# Substitutions in a minibinder against shikimate kinase

A tryptophan in a surface loop was the most distinctive residue of this site on bacterial shikimate kinase. The starting minibinder, 63 residues long, met it with a helix and two strands.

Target sequence: MIILLNGSINSGKSTVAKILKARIGNTAVVEIDTLSEFIDWIPLEESIPINLENAASVTKNLTKRGINVILPYPLSKKDYDFLINDFETLNQKIHVVTLSPELEVALNNRGQRELDDWERDRIKYHYEQGVNCPSFGVIIDNSRQTPQETVNQILDYIK

Starting binder: MKVIVKNPAIEEEVRALAREVERRLPGGSEDELAKEFMRILKERGYVFTAKFRGERTVFTVYN

Modelled complex:
């Protein structure tokens, strides 16, 4: 199966993905941002399409071998449409989950590190663009959940 | 763009270069700022890396 784990910066995607991988077993977390680290620096506007295409290829390769894939990423509608259309021919169950804490919760330190001004502005941008409330998949308000409680809810959804 | 300086002896000079790039390219895109800053770092012989993390370029400057 494939799990698209959407949410803004500081929504808890990385922590939730790590716990979810451990609970499911035989699962990979594919961090889309890392899929250009084999290349010298390239502009961000070129890196994003390359990273998405590579993530789709890696996902197909892994699922073909019976390995589940979690893709944590802040999904625009365009990004969602690309991935879903690319996966259309796969014989795989696809789940789409959005972590959608209240904006005030996302803007505050969630116990990991202090956010800088750029990160706070980017979170506001994501909420303005509706990354936290997409028209696709299920939405989980994890404002008052532990990561384990969030994972339990995801596991109940994907059954 | 984000700038991390590992050597305190050069921190202010490197940060001053980053501010100069921002001043010279007002309203510049993330990619335009990063490209110009990288050009200056290379020209002046700094040892650094540049990586995309969290939708921006992160520079780490060692020397």

Every structure and outcome here came from computational prediction, and none was measured at the bench. Each variant was made from the best binder so far, called the reference, and compared with it.

## Ala34Trp and Gly54Val

Ala34, in the binder's second helix, rested against target Trp41, while Gly54, in a loop, hydrogen-bonded through its backbone to target Asp33. Replacing both gave a predicted loss. No reliable binding arrangement emerged. Either larger side chain may have crowded the interface, but their effects could not be separated.

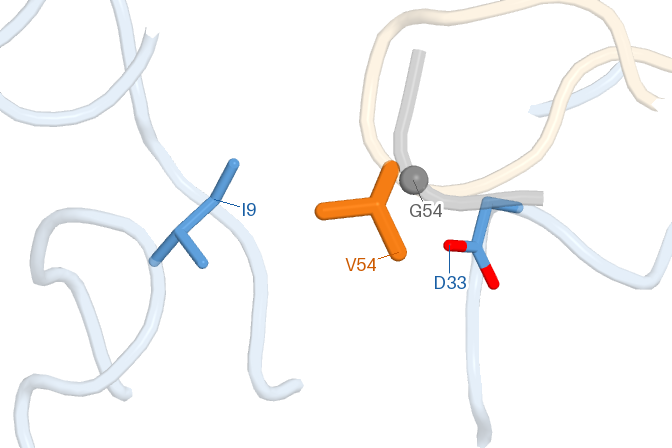
Gly54Val near target Ile9 and Asp33, with the old side chain in gray, the new one in orange and target residues in blue. In every panel, a dashed line is a polar contact in that particular model; a bond that most other predictions lack is treated as absent in the text.

## Thr57Trp

Thr57, on the binder's third strand, made a hydrogen bond to target Trp41. With tryptophan there, the variant came out behind in the prediction. Its placement on the target was uncertain, probably because a second indole ring needed too much room.

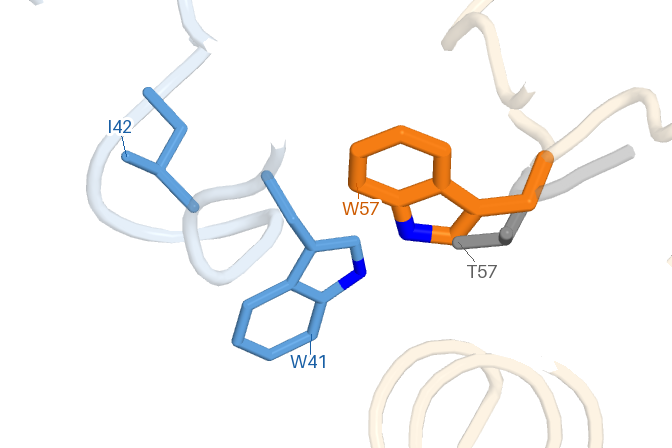
Thr57Trp beside target Trp41 and Ile42.

## Met38Leu

Binder Met38 leaned on target Trp41 from the second helix. Leucine left the prediction about level, and the reference stayed. It kept the ring contact, as suits a similarly sized hydrophobic residue, although binder Arg53 lost its salt bridge to target Glu37.

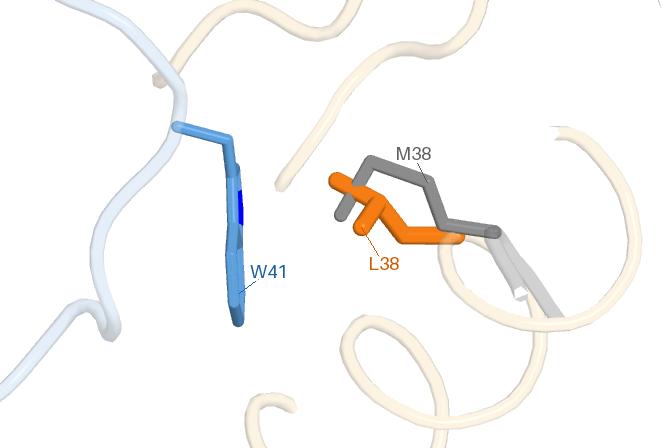
Met38Leu beside target Trp41.

## Thr57Ala

This substitution removed the hydroxyl from binder Thr57, a hydrogen-bond partner of target Trp41. The prediction hardly moved, and alanine was not adopted. Ala57 sat against the ring, while binder Asp31 lost its packing with target Pro43 and Leu44, and binder Gly54 its bond to target Asp33. The hydroxyl seemed dispensable when the replacement was small.

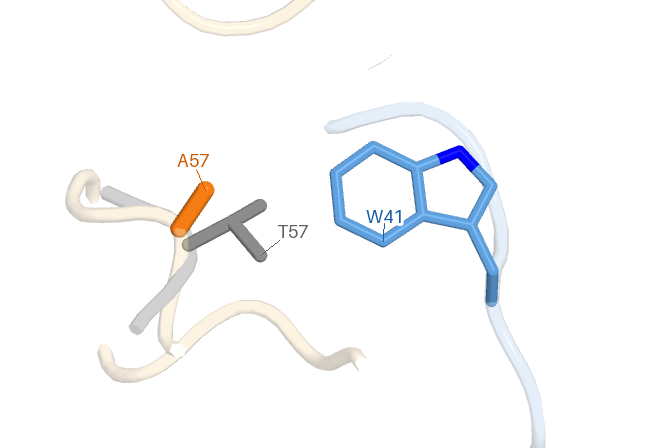
Thr57Ala beside target Trp41.

## Arg53Tyr

Arg53, on the binder's second strand, formed a salt bridge with target Glu37. Tyrosine brought neither a predicted gain nor a loss and was set aside. It lay against target Asp33 instead, suggesting that the charge pair was replaceable.

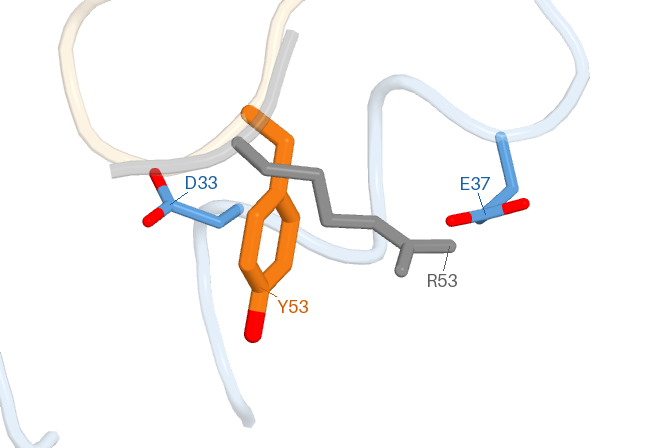
Arg53Tyr with target Asp33 and Glu37.

## Phe52Lys and Thr57Ile

Phe52, on the binder's second strand, touched target Leu44 and Ser47, and binder Thr57 bonded to target Trp41. The double substitution fell behind in the prediction. The complex could not be modelled with confidence. Lost aromatic packing or extra bulk at position 57 could have been responsible.

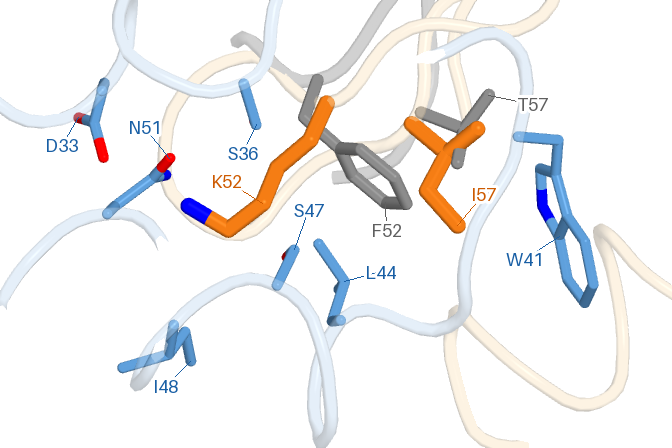
Phe52Lys and Thr57Ile among target Asp33, Ser36, Trp41, Leu44, Ser47, Ile48 and Asn51.

## Lys35Val and Met38Val

Lys35 and Met38 both reached target Trp41 from the binder's second helix. The variant with two valines came out roughly even, leaving the reference unchanged. Both still touched the ring, so shorter nonpolar side chains apparently sufficed, though binder Glu55 lost contact with target Trp118.

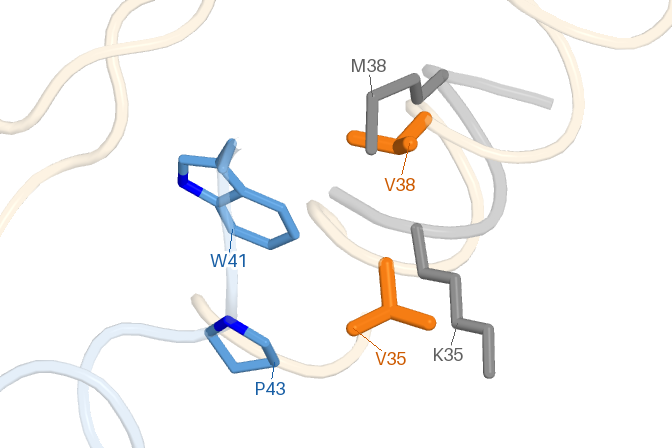
Lys35Val and Met38Val near target Trp41 and Pro43.

## Ala34Leu

Leucine replaced binder Ala34, whose methyl group lay against target Trp41. A predicted loss followed. The binder had no dependable position on the target, as in the variant containing Ala34Trp, which suggested that little space was available here.

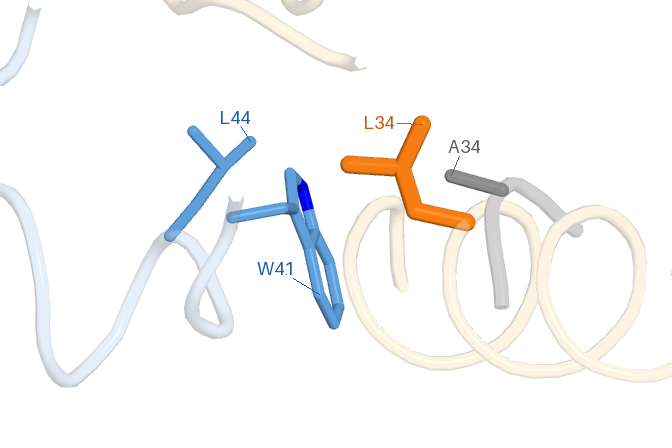
Ala34Leu with target Trp41 and Leu44.

## Phe52Arg

Arginine took the place of binder Phe52, which contacted target Leu44 and Ser47. This variant came out ahead in the prediction and became the reference. Arg52 lay along target Trp41 and Leu44 and hydrogen-bonded to the backbone of target Ile42. Its likely advantage was combining a long stem for packing with a tip that can donate to a backbone carbonyl.

Nearby, binder Asp31 traded packing on target Leu44 for Trp41, and binder Glu55 picked up that leucine. Binder Ala50 lost contact with target Trp41, and binder Gly54 lost its bond to target Asp33.

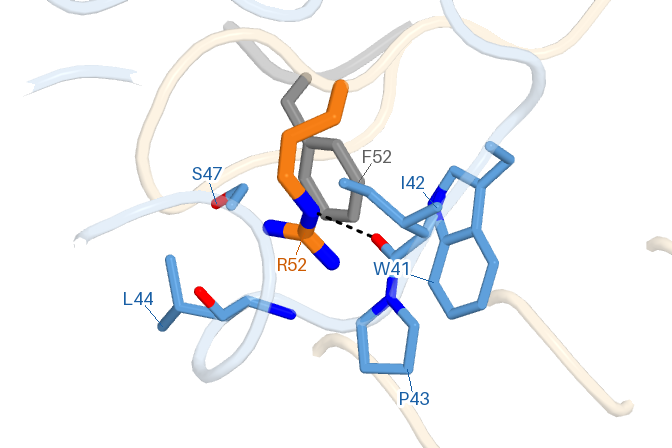
Phe52Arg among target Trp41, Ile42, Pro43, Leu44 and Ser47.

## Arg52Ile and Arg53Lys

Binder Arg52 engaged target Trp41, Ile42 and Leu44, whereas binder Arg53 now only grazed target Thr34 and Glu37. Changing both produced a predicted loss. Ile52 kept the packing and gained a backbone hydrogen bond to target Ser36, but made none to Ile42, and Lys53 found no lasting partner. Binder Asp31 also bonded to the backbone of target Glu45, with their negative charges close together. The missing bond or that repulsion may have mattered, but neither substitution was isolated.

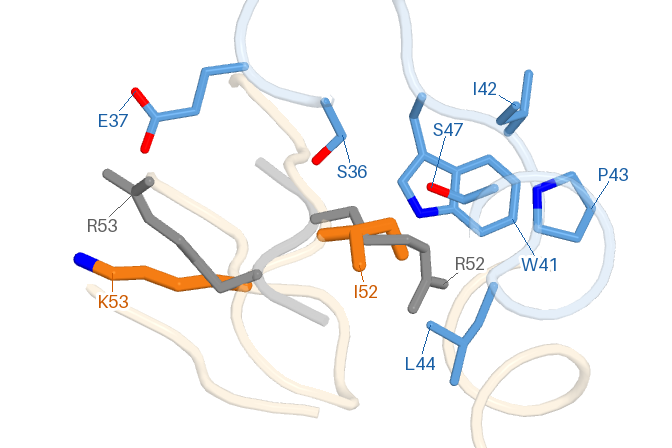
Arg52Ile and Arg53Lys with target Ser36, Glu37, Trp41, Ile42, Pro43, Leu44 and Ser47.

## Arg53Asn and Thr57Ser

Binder Arg53 brushed target Thr34 and Glu37, while binder Thr57 both touched and hydrogen-bonded to target Trp41. Together, the substitutions gave a predicted gain and were carried forward. Asn53 settled against target Asp33, and Ser57 kept the hydrogen bond. New bonds joined the backbones of binder Ala50 and target Trp41, and the backbone of binder Arg52 to target Ser36. The smaller pair may have let the strands sit closer.

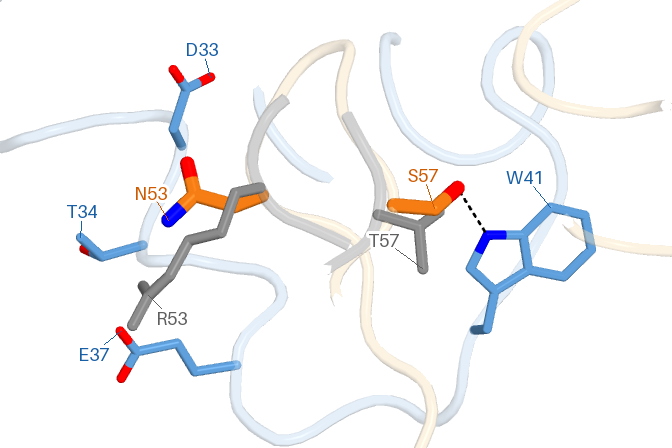
Arg53Asn and Thr57Ser with target Asp33, Thr34, Glu37 and Trp41.

## Met38Leu on the updated reference

Binder Met38 still rested on target Trp41 when leucine was tried again. The prediction was essentially unchanged, so methionine remained. Leu38 made the same contact, consistent with a tolerant position.

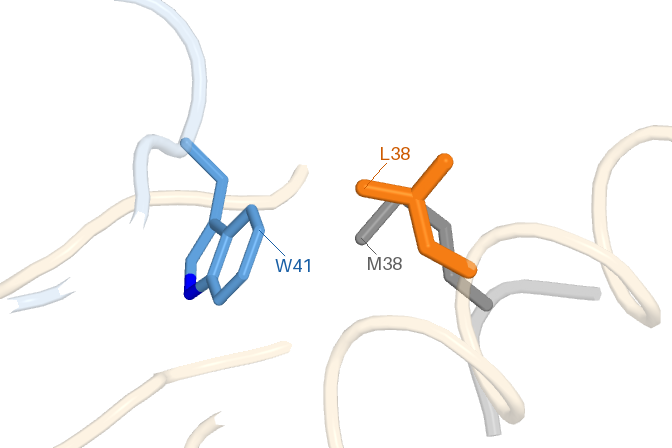
Met38Leu next to target Trp41.

## Lys51His

Lys51, on the binder's second strand, had only glancing contact with target Glu37 and Trp41. Histidine put the variant ahead in the prediction, making it the reference. His51 pressed against target Glu37, while binder Arg52 lost its packing with target Trp41. A compact ring may have offered a steadier surface than flexible lysine.

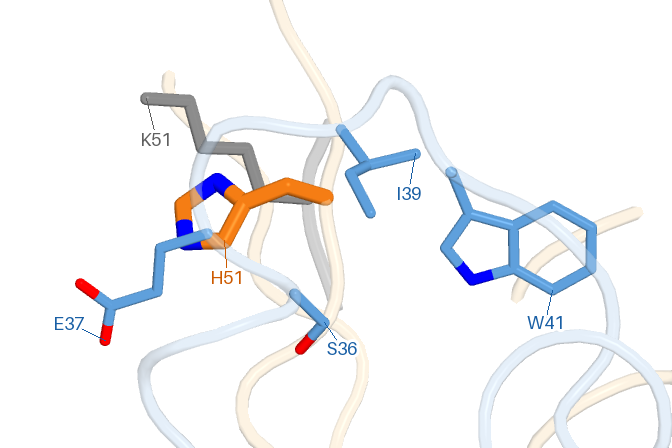
Lys51His near target Ser36, Glu37, Ile39 and Trp41.

## Met1Gln and Arg52Tyr

Met1, at the binder's N-terminus, skimmed target Trp118. Binder Arg52 bonded to target Ser36 and Ile42 and touched Leu44. The variant came out behind in the prediction. Gln1 remained peripheral, while Tyr52 kept the Ser36 bond and lay against target Trp41 and Leu44. Losing the Ile42 bond was a plausible cause, although a contribution from Met1Gln could not be excluded.

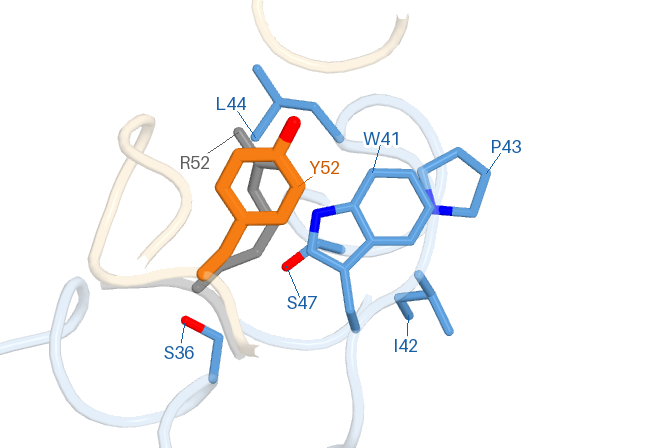
Arg52Tyr among target Ser36, Trp41, Ile42, Pro43, Leu44 and Ser47.

## Ser57Leu

Binder Ser57, hydrogen-bonded to target Trp41, was exchanged for leucine. The predicted loss was large. No trustworthy complex emerged. Since alanine had been tolerated here earlier, bulk was a likelier cause than the missing hydroxyl.

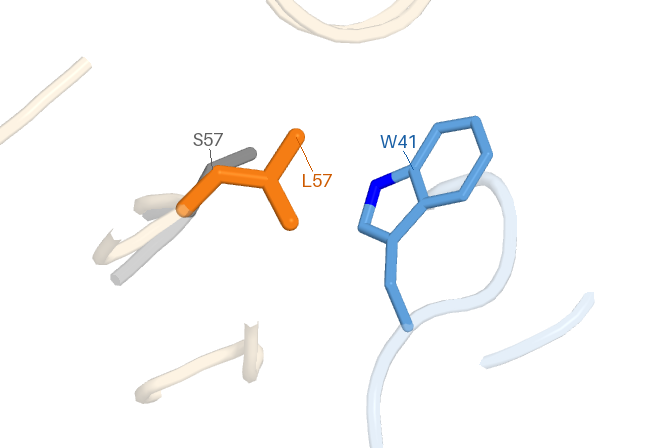
Ser57Leu beside target Trp41.

## Ala50Ile

Ala50, on the binder's second strand, touched target Trp41 and shared a backbone-to-backbone hydrogen bond with it. Isoleucine left the variant far behind in the prediction. Ile50 still touched the tryptophan, and binder Arg52 regained contact with it, but the backbone bond disappeared. The branched side chain probably held the strand away from the target loop.

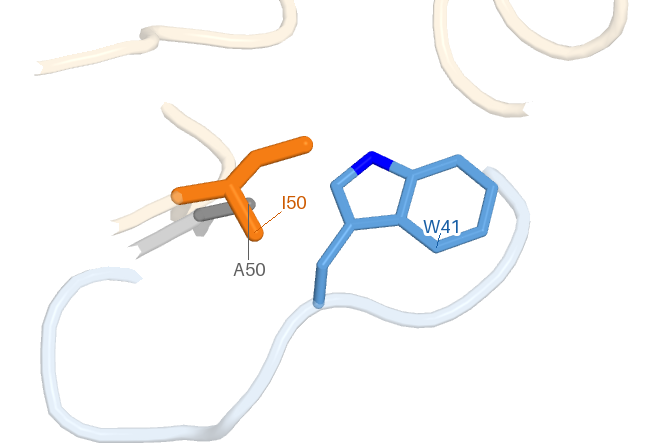
Ala50Ile beside target Trp41.

## Lys51His, Phe52Arg, Arg53Asn and Thr57Ser combined

The best design carried these four substitutions and came out far ahead of the start, with a confidently predicted interface.

Final binder: MKVIVKNPAIEEEVRALAREVERRLPGGSEDELAKEFMRILKERGYVFTAHRNGERSVFTVYN

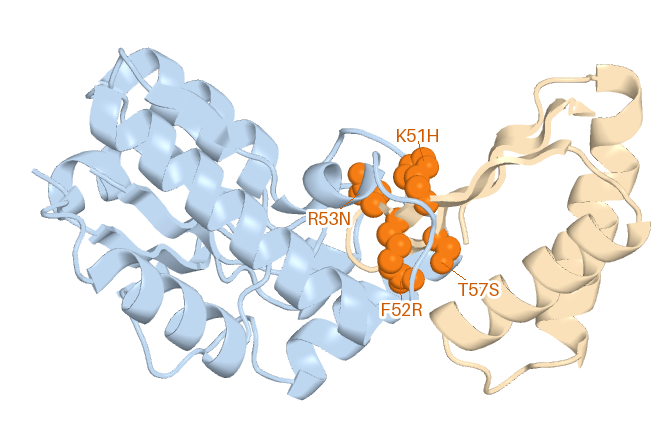
The final complex, with the target in pale blue, the binder in pale orange and side chains that differ from the start as orange spheres.

The predictions favored a close fit around target Trp41: alanine at binder positions 34 and 50, and a small residue such as serine at 57. Positions 35 and 38 accepted valine, and 38 also leucine. Arginine was preferred at 52, where it reached the backbone of target Ile42, and histidine at 51, against target Glu37. Position 53 was more permissive, and its asparagine, which finally contacted target Asp33 and Glu37, was only introduced together with Ser57.

Elsewhere, binder Glu55 and Arg56 formed salt bridges with target Arg122 and Asp116, respectively, and both touched target Trp118, while binder Asp31 bonded to the backbone of target Leu44. Those positions were never varied, so their importance remained untested. Above all, the predictions favored preserving the hydrogen bonds to the backbone of the target's tryptophan loop and avoiding bulky side chains at binder positions 34, 50 and 57.